# Tuning a nanobody against a Bacillales GTP pyrophosphokinase

The target is a GTP pyrophosphokinase from Bacillales, possibly just one domain of it.

Target sequence: VRIVTSFIDDVYKLKEHIEQREDIRMIRVKDYIQDPKMSGYKSLHLIVETQVILSNEIIWVPAEIQIRTSAMDFWASTEHKLNYKYQGETIPEDAQQQLIELAKASSLMDKEMSRLRTKLLAN

Starting nanobody, numbered sequentially rather than by an antibody scheme: EVQLQASGGGFVQPGGSLRLSCAASGATSSIAIMGWFRQAPGKEREFVSAIIMLAGTLHYYADSVKGRFTISRDNSKNTVYLQMNSLRAEDTATYYCAWVAAGSSGTATLYWGQGTQVTVSS

Co-folded model of the target and the binder:
Amino acid sequence: VRIVTSFIDDVYKLKEHIEQREDIRMIRVKDYIQDPKMSGYKSLHLIVETQVILSNEIIWVPAEIQIRTSAMDFWASTEHKLNYKYQGETIPEDAQQQLIELAKASSLMDKEMSRLRTKLLAN
Amino acid sequence: EVQLQASGGGFVQPGGSLRLSCAASGATSSIAIMGWFRQAPGKEREFVSAIIMLAGTLHYYADSVKGRFTISRDNSKNTVYLQMNSLRAEDTATYYCAWVAAGSSGTATLYWGQGTQVTVSS
């Protein structure tokens, strides 16, 4: 399951809301926003178990919830499409450099969205 | 420095269409993202659509506009377009274009246009 937010703060607010649900068990949190992957990938991954009610029993099913901003999703979607285009082989160097530039642009977009929220709240 | 001029807004009935334009002028730079955001009064600015300029051109849309809006760029001009079809009342907002460019020093710069009003009402 993938959830996309407009603001970084909302990523962590959703994590808190999910932690409070009785039908979800939090197994592991992988915070790639605070500790990005070497590739530049950013996202919050929640490894959970969700409650499923069967006729005579309750079972817990593993699931992964990915929460990220639109800007982080631009980067992830672009990398995915490039990997598909090159069939998982090494992406050309000029495309790798463009992913690095996209990561910087995405980070600036997240900062600007946070600034706009702060400005709106202050009036 | 890049300056962005958004235009093409107006009044339209539900189900109607509008085409927004965003023209960029000023210093040349590498472009990473060109896109559209919108903001209704008292609400937070939200993402609408983007063109990502890499090896090949990639188009991205918010779920609320997929299938109704199409983003495009004129290769001979520094202009991006947003074709908005099947407009709904909830699409009413000021639409801002954004341009994010990376500088040669590794510094990214974000530019906003001034916005153009789109009003969808019967």

All structures and effects of sequence changes here are computed predictions, not measurements.

## Step 1: A55S

The template, meaning the best design so far, is at first the starting nanobody. Its A55, in CDR2, hydrogen-bonds through the backbone to target Q98. With A55S, predicted affinity falls sharply.

The model cannot place the variant reliably. Serine keeps the same backbone atoms, so the added hydroxyl may disturb the loop in this setting.

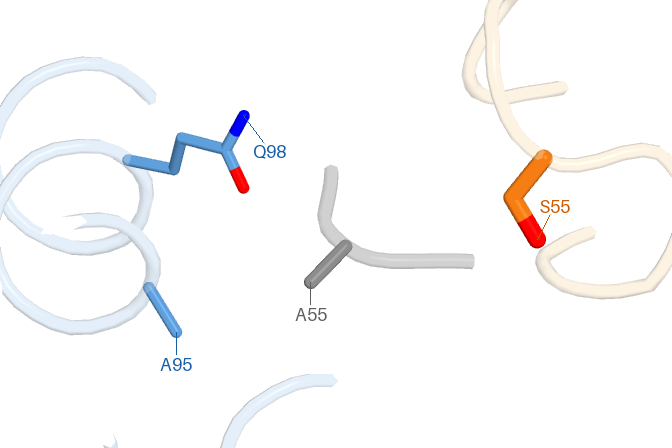
A55S near target A95 and Q98, with the old side chain gray, the new one orange and target residues blue. These views use one predicted model apiece and draw its polar contacts as dashes; the text goes by what most predictions agree on, which may be fewer bonds.

## Step 2: L58G

Binder L58, also in CDR2, rests against target T78 and K81. If L58G is engineered in, the target is expected to find the nanobody a much looser partner.

No dependable complex emerges. Glycine removes the side chain and frees the backbone, which plausibly costs both packing and loop order.

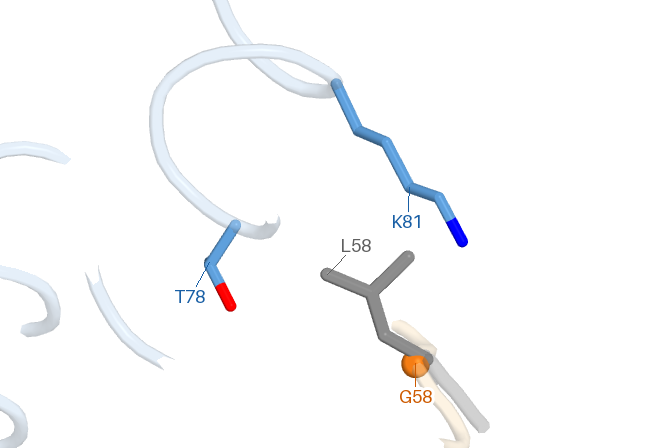
L58G with target T78 and K81.

## Step 3: A55S and T109K

This step pairs substitutions at binder A55, the backbone partner of target Q98, and CDR3's T109, which grazes target L108. Together they render the binder far less potent in the prediction.

The binding mode is again uncertain. A55S does this alone, so we learn little about the lysine.

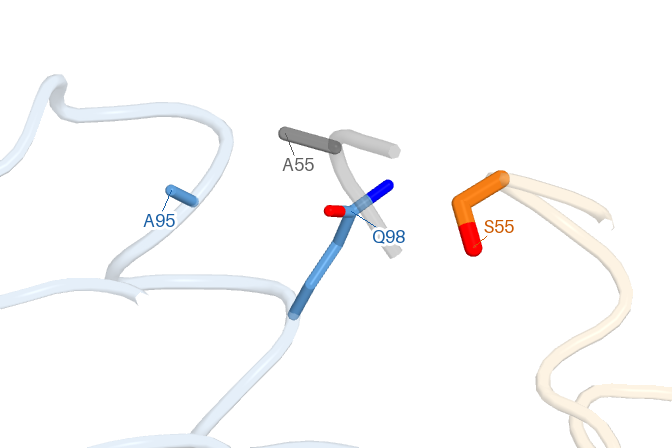
A55S beside target A95 and Q98.

## Step 4: L58N

Asparagine replaces the binder leucine lying against target T78 and K81. The predicted binding verdict for L58N: much worsened.

The model settles on no clear arrangement. Asparagine is close to leucine in size but polar, which suggests that the site favors a hydrocarbon surface against the threonine methyl and lysine stem.

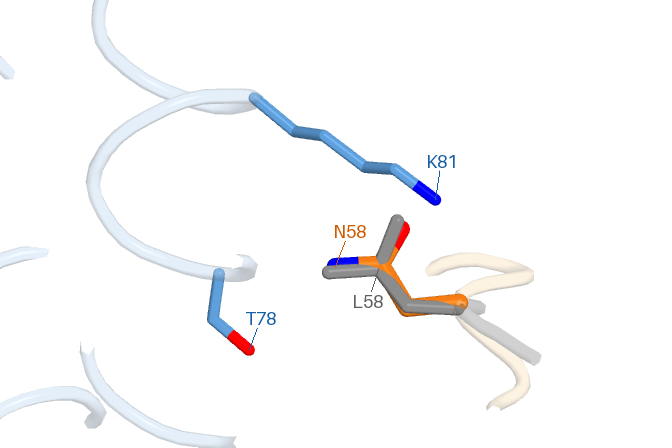
L58N with target T78 and K81.

## Step 5: A32F, L58N and L110G

Binder A32, in CDR1, brushes target A105. Binder L58 meets target T78 and K81, while CDR3's L110 meets target L108 and E112. It would seem that these substitutions leave predicted affinity far lower.

There is no trustworthy structure to inspect. L58N suffices for such a drop, so the other two cannot be judged.

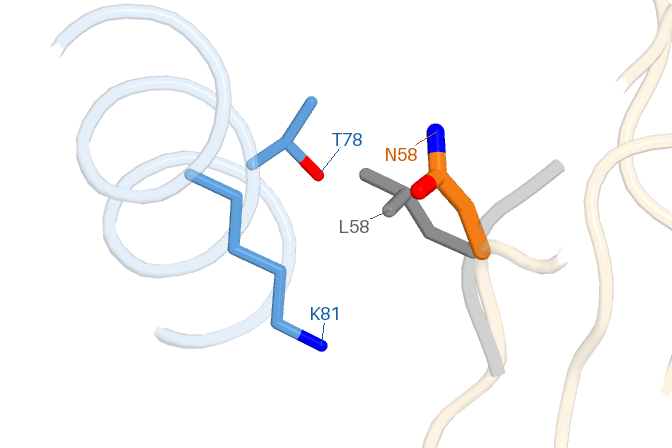
L58N next to target T78 and K81.

## Step 6: T109K

Binder T109, with only a glancing contact to target L108, is now changed alone. Through T109K, predicted affinity rises, and this variant becomes the template.

The lysine still only grazes target L108, and the differences lie elsewhere. Binder T57 gains a backbone hydrogen bond to target K81, and binder L58 shifts from K81 to target S77. Binder A102 and A108 lose their packing with target E101 and L108, respectively. The benefit looks indirect, and the contacts do not clearly explain it.

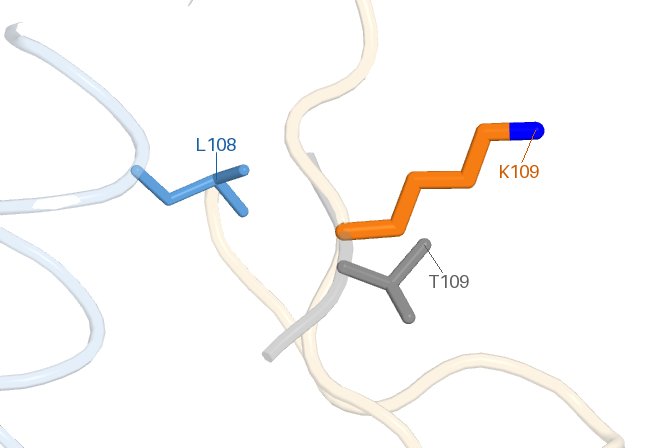
T109K beside target L108.

## Step 7: A101G

Binder A101, in CDR3, makes no consistent contact with the target. If A101G is introduced, the target is predicted to find the nanobody a far looser partner.

The model cannot dock it convincingly. No lost contact accounts for that, but glycine may loosen the loop that positions neighboring binder V100.

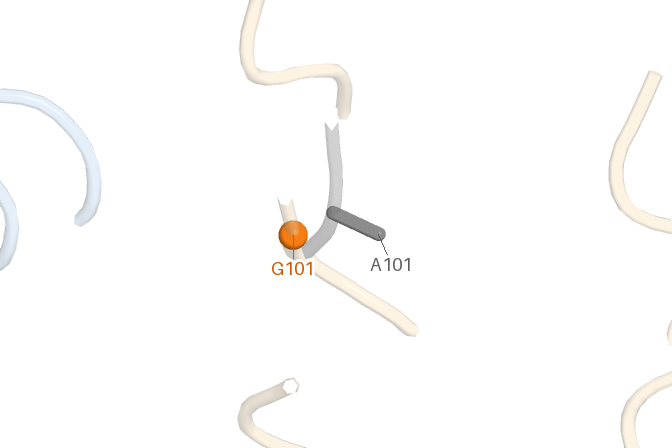
A101G, with no target residue close enough to draw.

## Step 8: G56D and L58S

In the template's CDR2, G56 skims target K81 and L58 leans on target S77. G56D with L58S renders the binder less potent in the model.

Binder D56 forms a salt bridge with target K85 and a backbone hydrogen bond to target Q98, but S58 only brushes target T78 and K81. The backbone bonds from binder A55 and T57 disappear, as does binder L54's contact with target L102. The new charge pair apparently cannot offset these losses, though neither substitution is isolated.

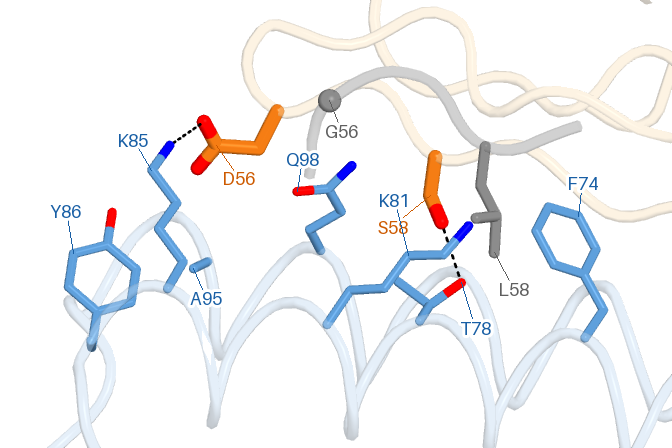
L58S and G56D, with target residues including T78, K81, K85 and Q98.

## Step 9: L54H and L58V

Binder L54, in CDR2, sits against target Q98, E101 and L102, and binder L58 against target S77. The computed binding verdict for this pair: worsened.

Binder H54 finds no lasting partner, while V58 reaches target T78 and A55 gains packing with target Q98. Further off, binder I33 and F47 lose target F74, and binder F37 loses target M109. A reshaped CDR2 may be pulling the binder away from these hydrophobic residues.

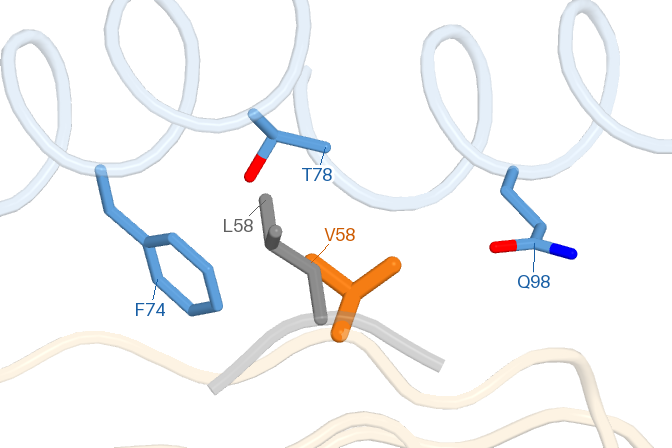
L58V with target F74, T78 and Q98.

## Step 10: I33L and A55G

Binder I33, in CDR1, nestles among target F74, L102, A105 and M109. Binder A55 touches target L82 and bonds to target Q98. It would seem that I33L with A55G leaves modelled affinity much lower.

Binder L33 keeps only target F74 and M109. Binder G55 retains the backbone bond but loses target L82. Binder G106 gains a backbone bond to target K104, yet the thinner nonpolar packing at both sites probably matters more.

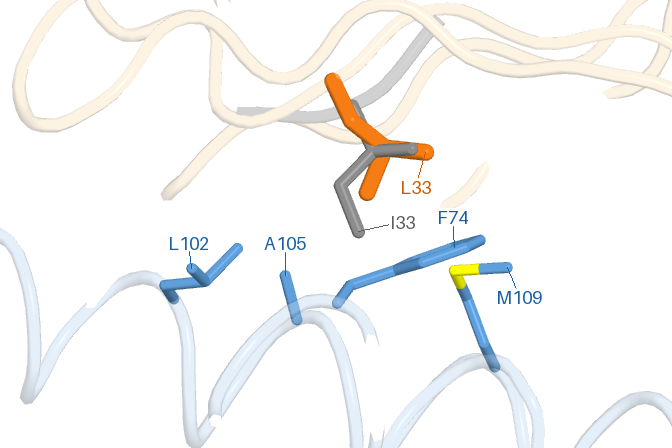
I33L among target F74, L102, A105 and M109.

## Step 11: I33Y, G56R and T57I

Binder I33 occupies the hydrophobic patch around target F74 and L102. Binder G56 grazes target K81, and T57 bonds to that lysine through its backbone. With these three substitutions, predicted affinity falls steeply.

No credible complex results. Tyrosine could crowd the patch, and arginine could be repelled by target K81 and K85, but the effects cannot be separated.

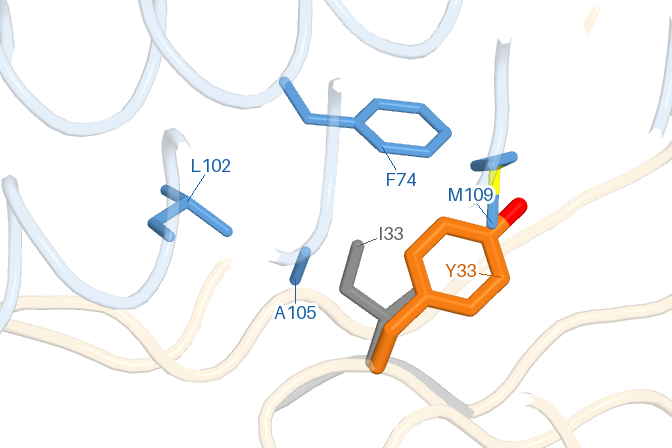
I33Y with target F74, L102, A105 and M109.

## Step 12: I33M and V100W

Binder I33 and CDR3's V100 both contact target A105, with I33 also reaching target F74, L102 and M109. If I33M and V100W are built in, the target is expected to find the binder a much looser partner.

Its placement is unresolved. Two longer side chains, especially the bulky tryptophan, may not fit against the same stretch of helix.

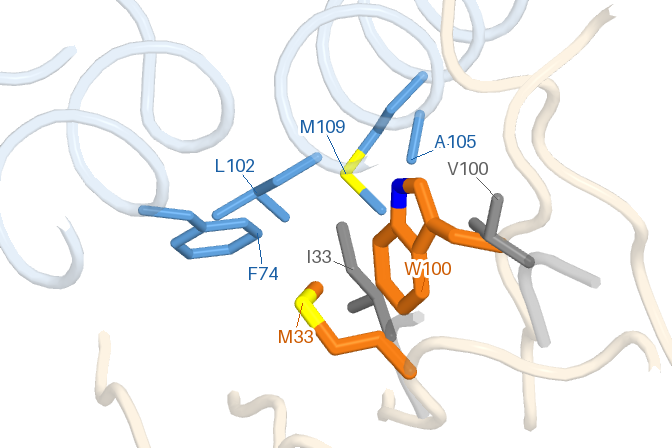
I33M and V100W facing target F74, L102, A105 and M109.

## Step 13: I33V, A50V and L58S

Binder I33 and CDR2's A50 share target F74, while binder L58 meets target S77. These substitutions render the binder less potent by prediction.

Binder V33 holds only target M109, V50 keeps target F74, and S58 lightly touches target T78 and K81. Binder F37 loses target M109, and binder T57 loses its bond to target K81. Shortening both I33 and L58 likely leaves the interface underfilled.

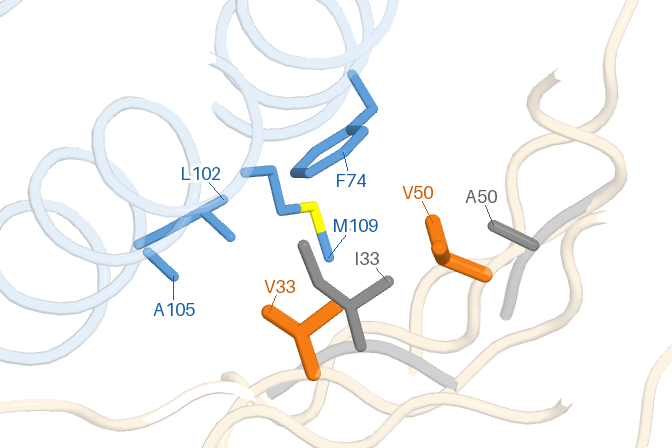
I33V and A50V with target F74, L102, A105 and M109.

## Step 14: I33V and A55T

This step changes binder I33, in the target's hydrophobic patch, and binder A55, against target L82 and Q98. The predicted binding verdict: greatly worsened.

The model offers no reliable geometry. Valine at 33 still allows a modelled complex in step 13, so suspicion falls on threonine's branching at 55, although the accompanying substitutions differ.

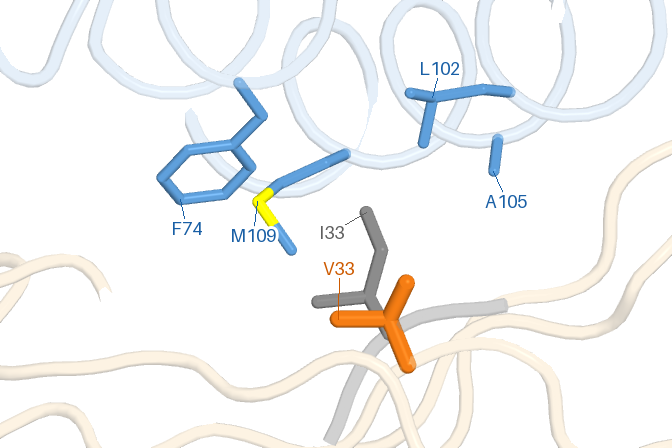
I33V near target F74, L102, A105 and M109.

## Step 15: A55L and L110Y

Binder A55 contacts target L82 and Q98, and binder L110 lies along target L108, M109 and E112. It would seem that A55L with L110Y leaves expected affinity far lower.

The variant has no well-defined position on the target. Both substitutions add bulk where the chains already meet, so crowding at either site is plausible.

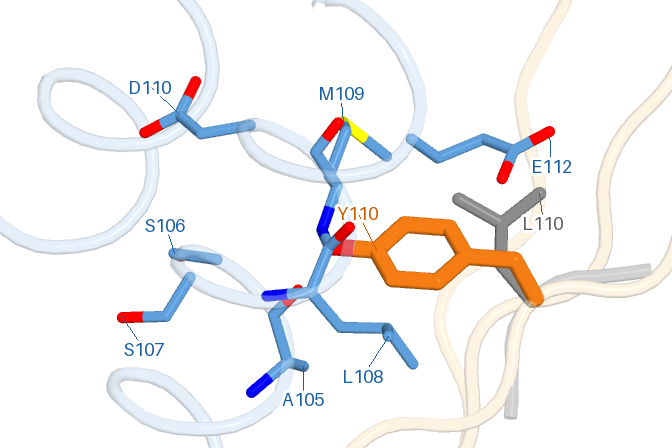
L110Y against the target helix carrying L108, M109 and E112.

## Step 16: A55S, H59D and L110V

Binder A55 and L110 have the contacts just described, while CDR2's H59 has no stable target partner. Through this combination, predicted affinity rises, and all three substitutions join T109K in the template.

Binder D59 makes a salt bridge and a backbone hydrogen bond with target K81. Binder V110 keeps the leucine's partners, and S55 only skims target Q98. Binder I31, L58 and V100 pick up target E101, L82 and L108, respectively. Binder I33 lets go of target F74 and M109, and binder E44 loses packing with target R117.

The new charge pair is the likeliest source of the gain, though it is not isolated. A55S is strongly unfavorable in steps 1 and 3, so its effect appears to depend on its company.

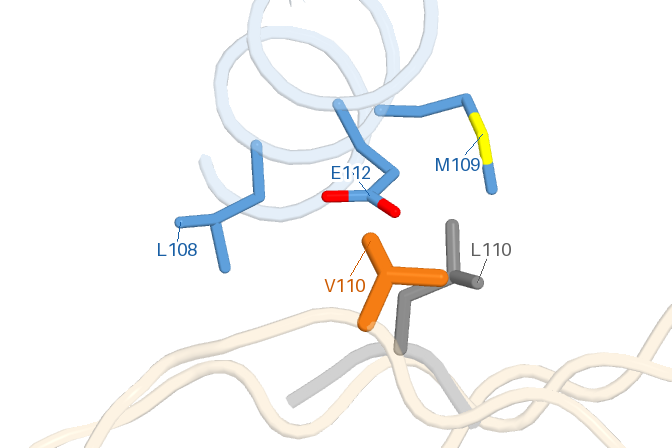
L110V with target L108, M109 and E112.

## Step 17: L54S and T57E

In this template, binder L54 only brushes target Q98, and binder T57 has no persistent contact. If L54S and T57E are engineered in, the target is predicted to find the nanobody a tighter partner, and both are kept.

Binder S54 hydrogen-bonds to target Q98, plausibly a better use of the position than a largely idle leucine. Binder E57 lies at the fringe of target K81 and K85. It forms no salt bridge, but its charge may suit them. Either substitution could be responsible.

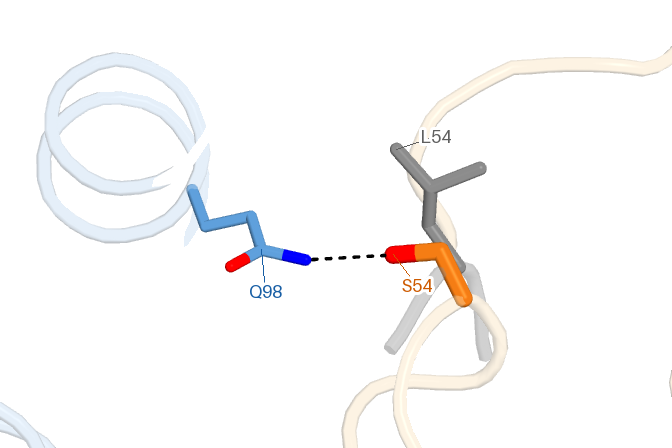
L54S beside target Q98.

## What this target wants

The best design comes from step 17 and carries L54S, A55S, T57E, H59D, T109K and L110V. It is predicted to bind far better than the start, with a confidently modelled interface.

Final sequence: EVQLQASGGGFVQPGGSLRLSCAASGATSSIAIMGWFRQAPGKEREFVSAIIMSSGELDYYADSVKGRFTISRDNSKNTVYLQMNSLRAEDTATYYCAWVAAGSSGTAKVYWGQGTQVTVSS

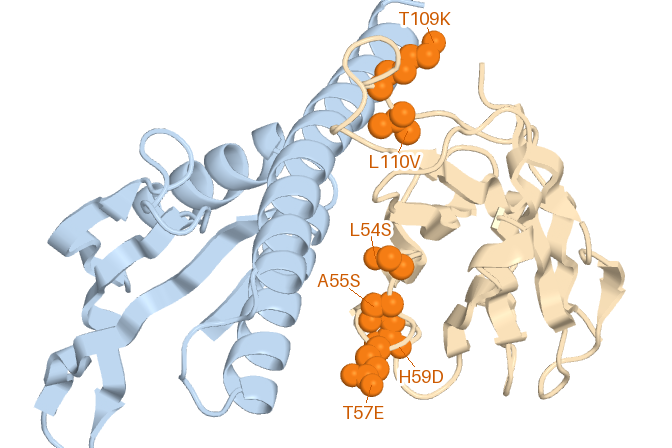
The final complex, with the target pale blue, the binder pale orange and side chains that differ from the start as orange spheres.

The predictions favor nonpolar side chains against the target's helices. Binder I33 meets target L102, A50 meets F74, L58 meets T78 and L82, V100 meets A105 and L108, and V110 meets M109 and E112. Keep I33 and L58 in particular, since every variant replacing either fares worse, although I33 is never changed alone.

Framework residues carry much of the interface, though they go untested. Binder F37 covers target M109 and M113, and F47 sits against target S70. Binder Y60 and W112 combine aromatic packing with hydrogen bonds to target D73 and E112, respectively, while binder E44 forms a salt bridge with target R117.

In CDR2, the predictions favor acidic residues at 57 and 59 near target K81 and K85, plus a small hydrogen-bonding side chain at 54 for target Q98. In CDR3, they favor lysine at 109, apparently for indirect reasons.

They argue against glycine at binder 58 or 101, polar residues at 58 and serine at 55 on its own. Less certainly, they disfavor added bulk at 33, 55, 100 and 110.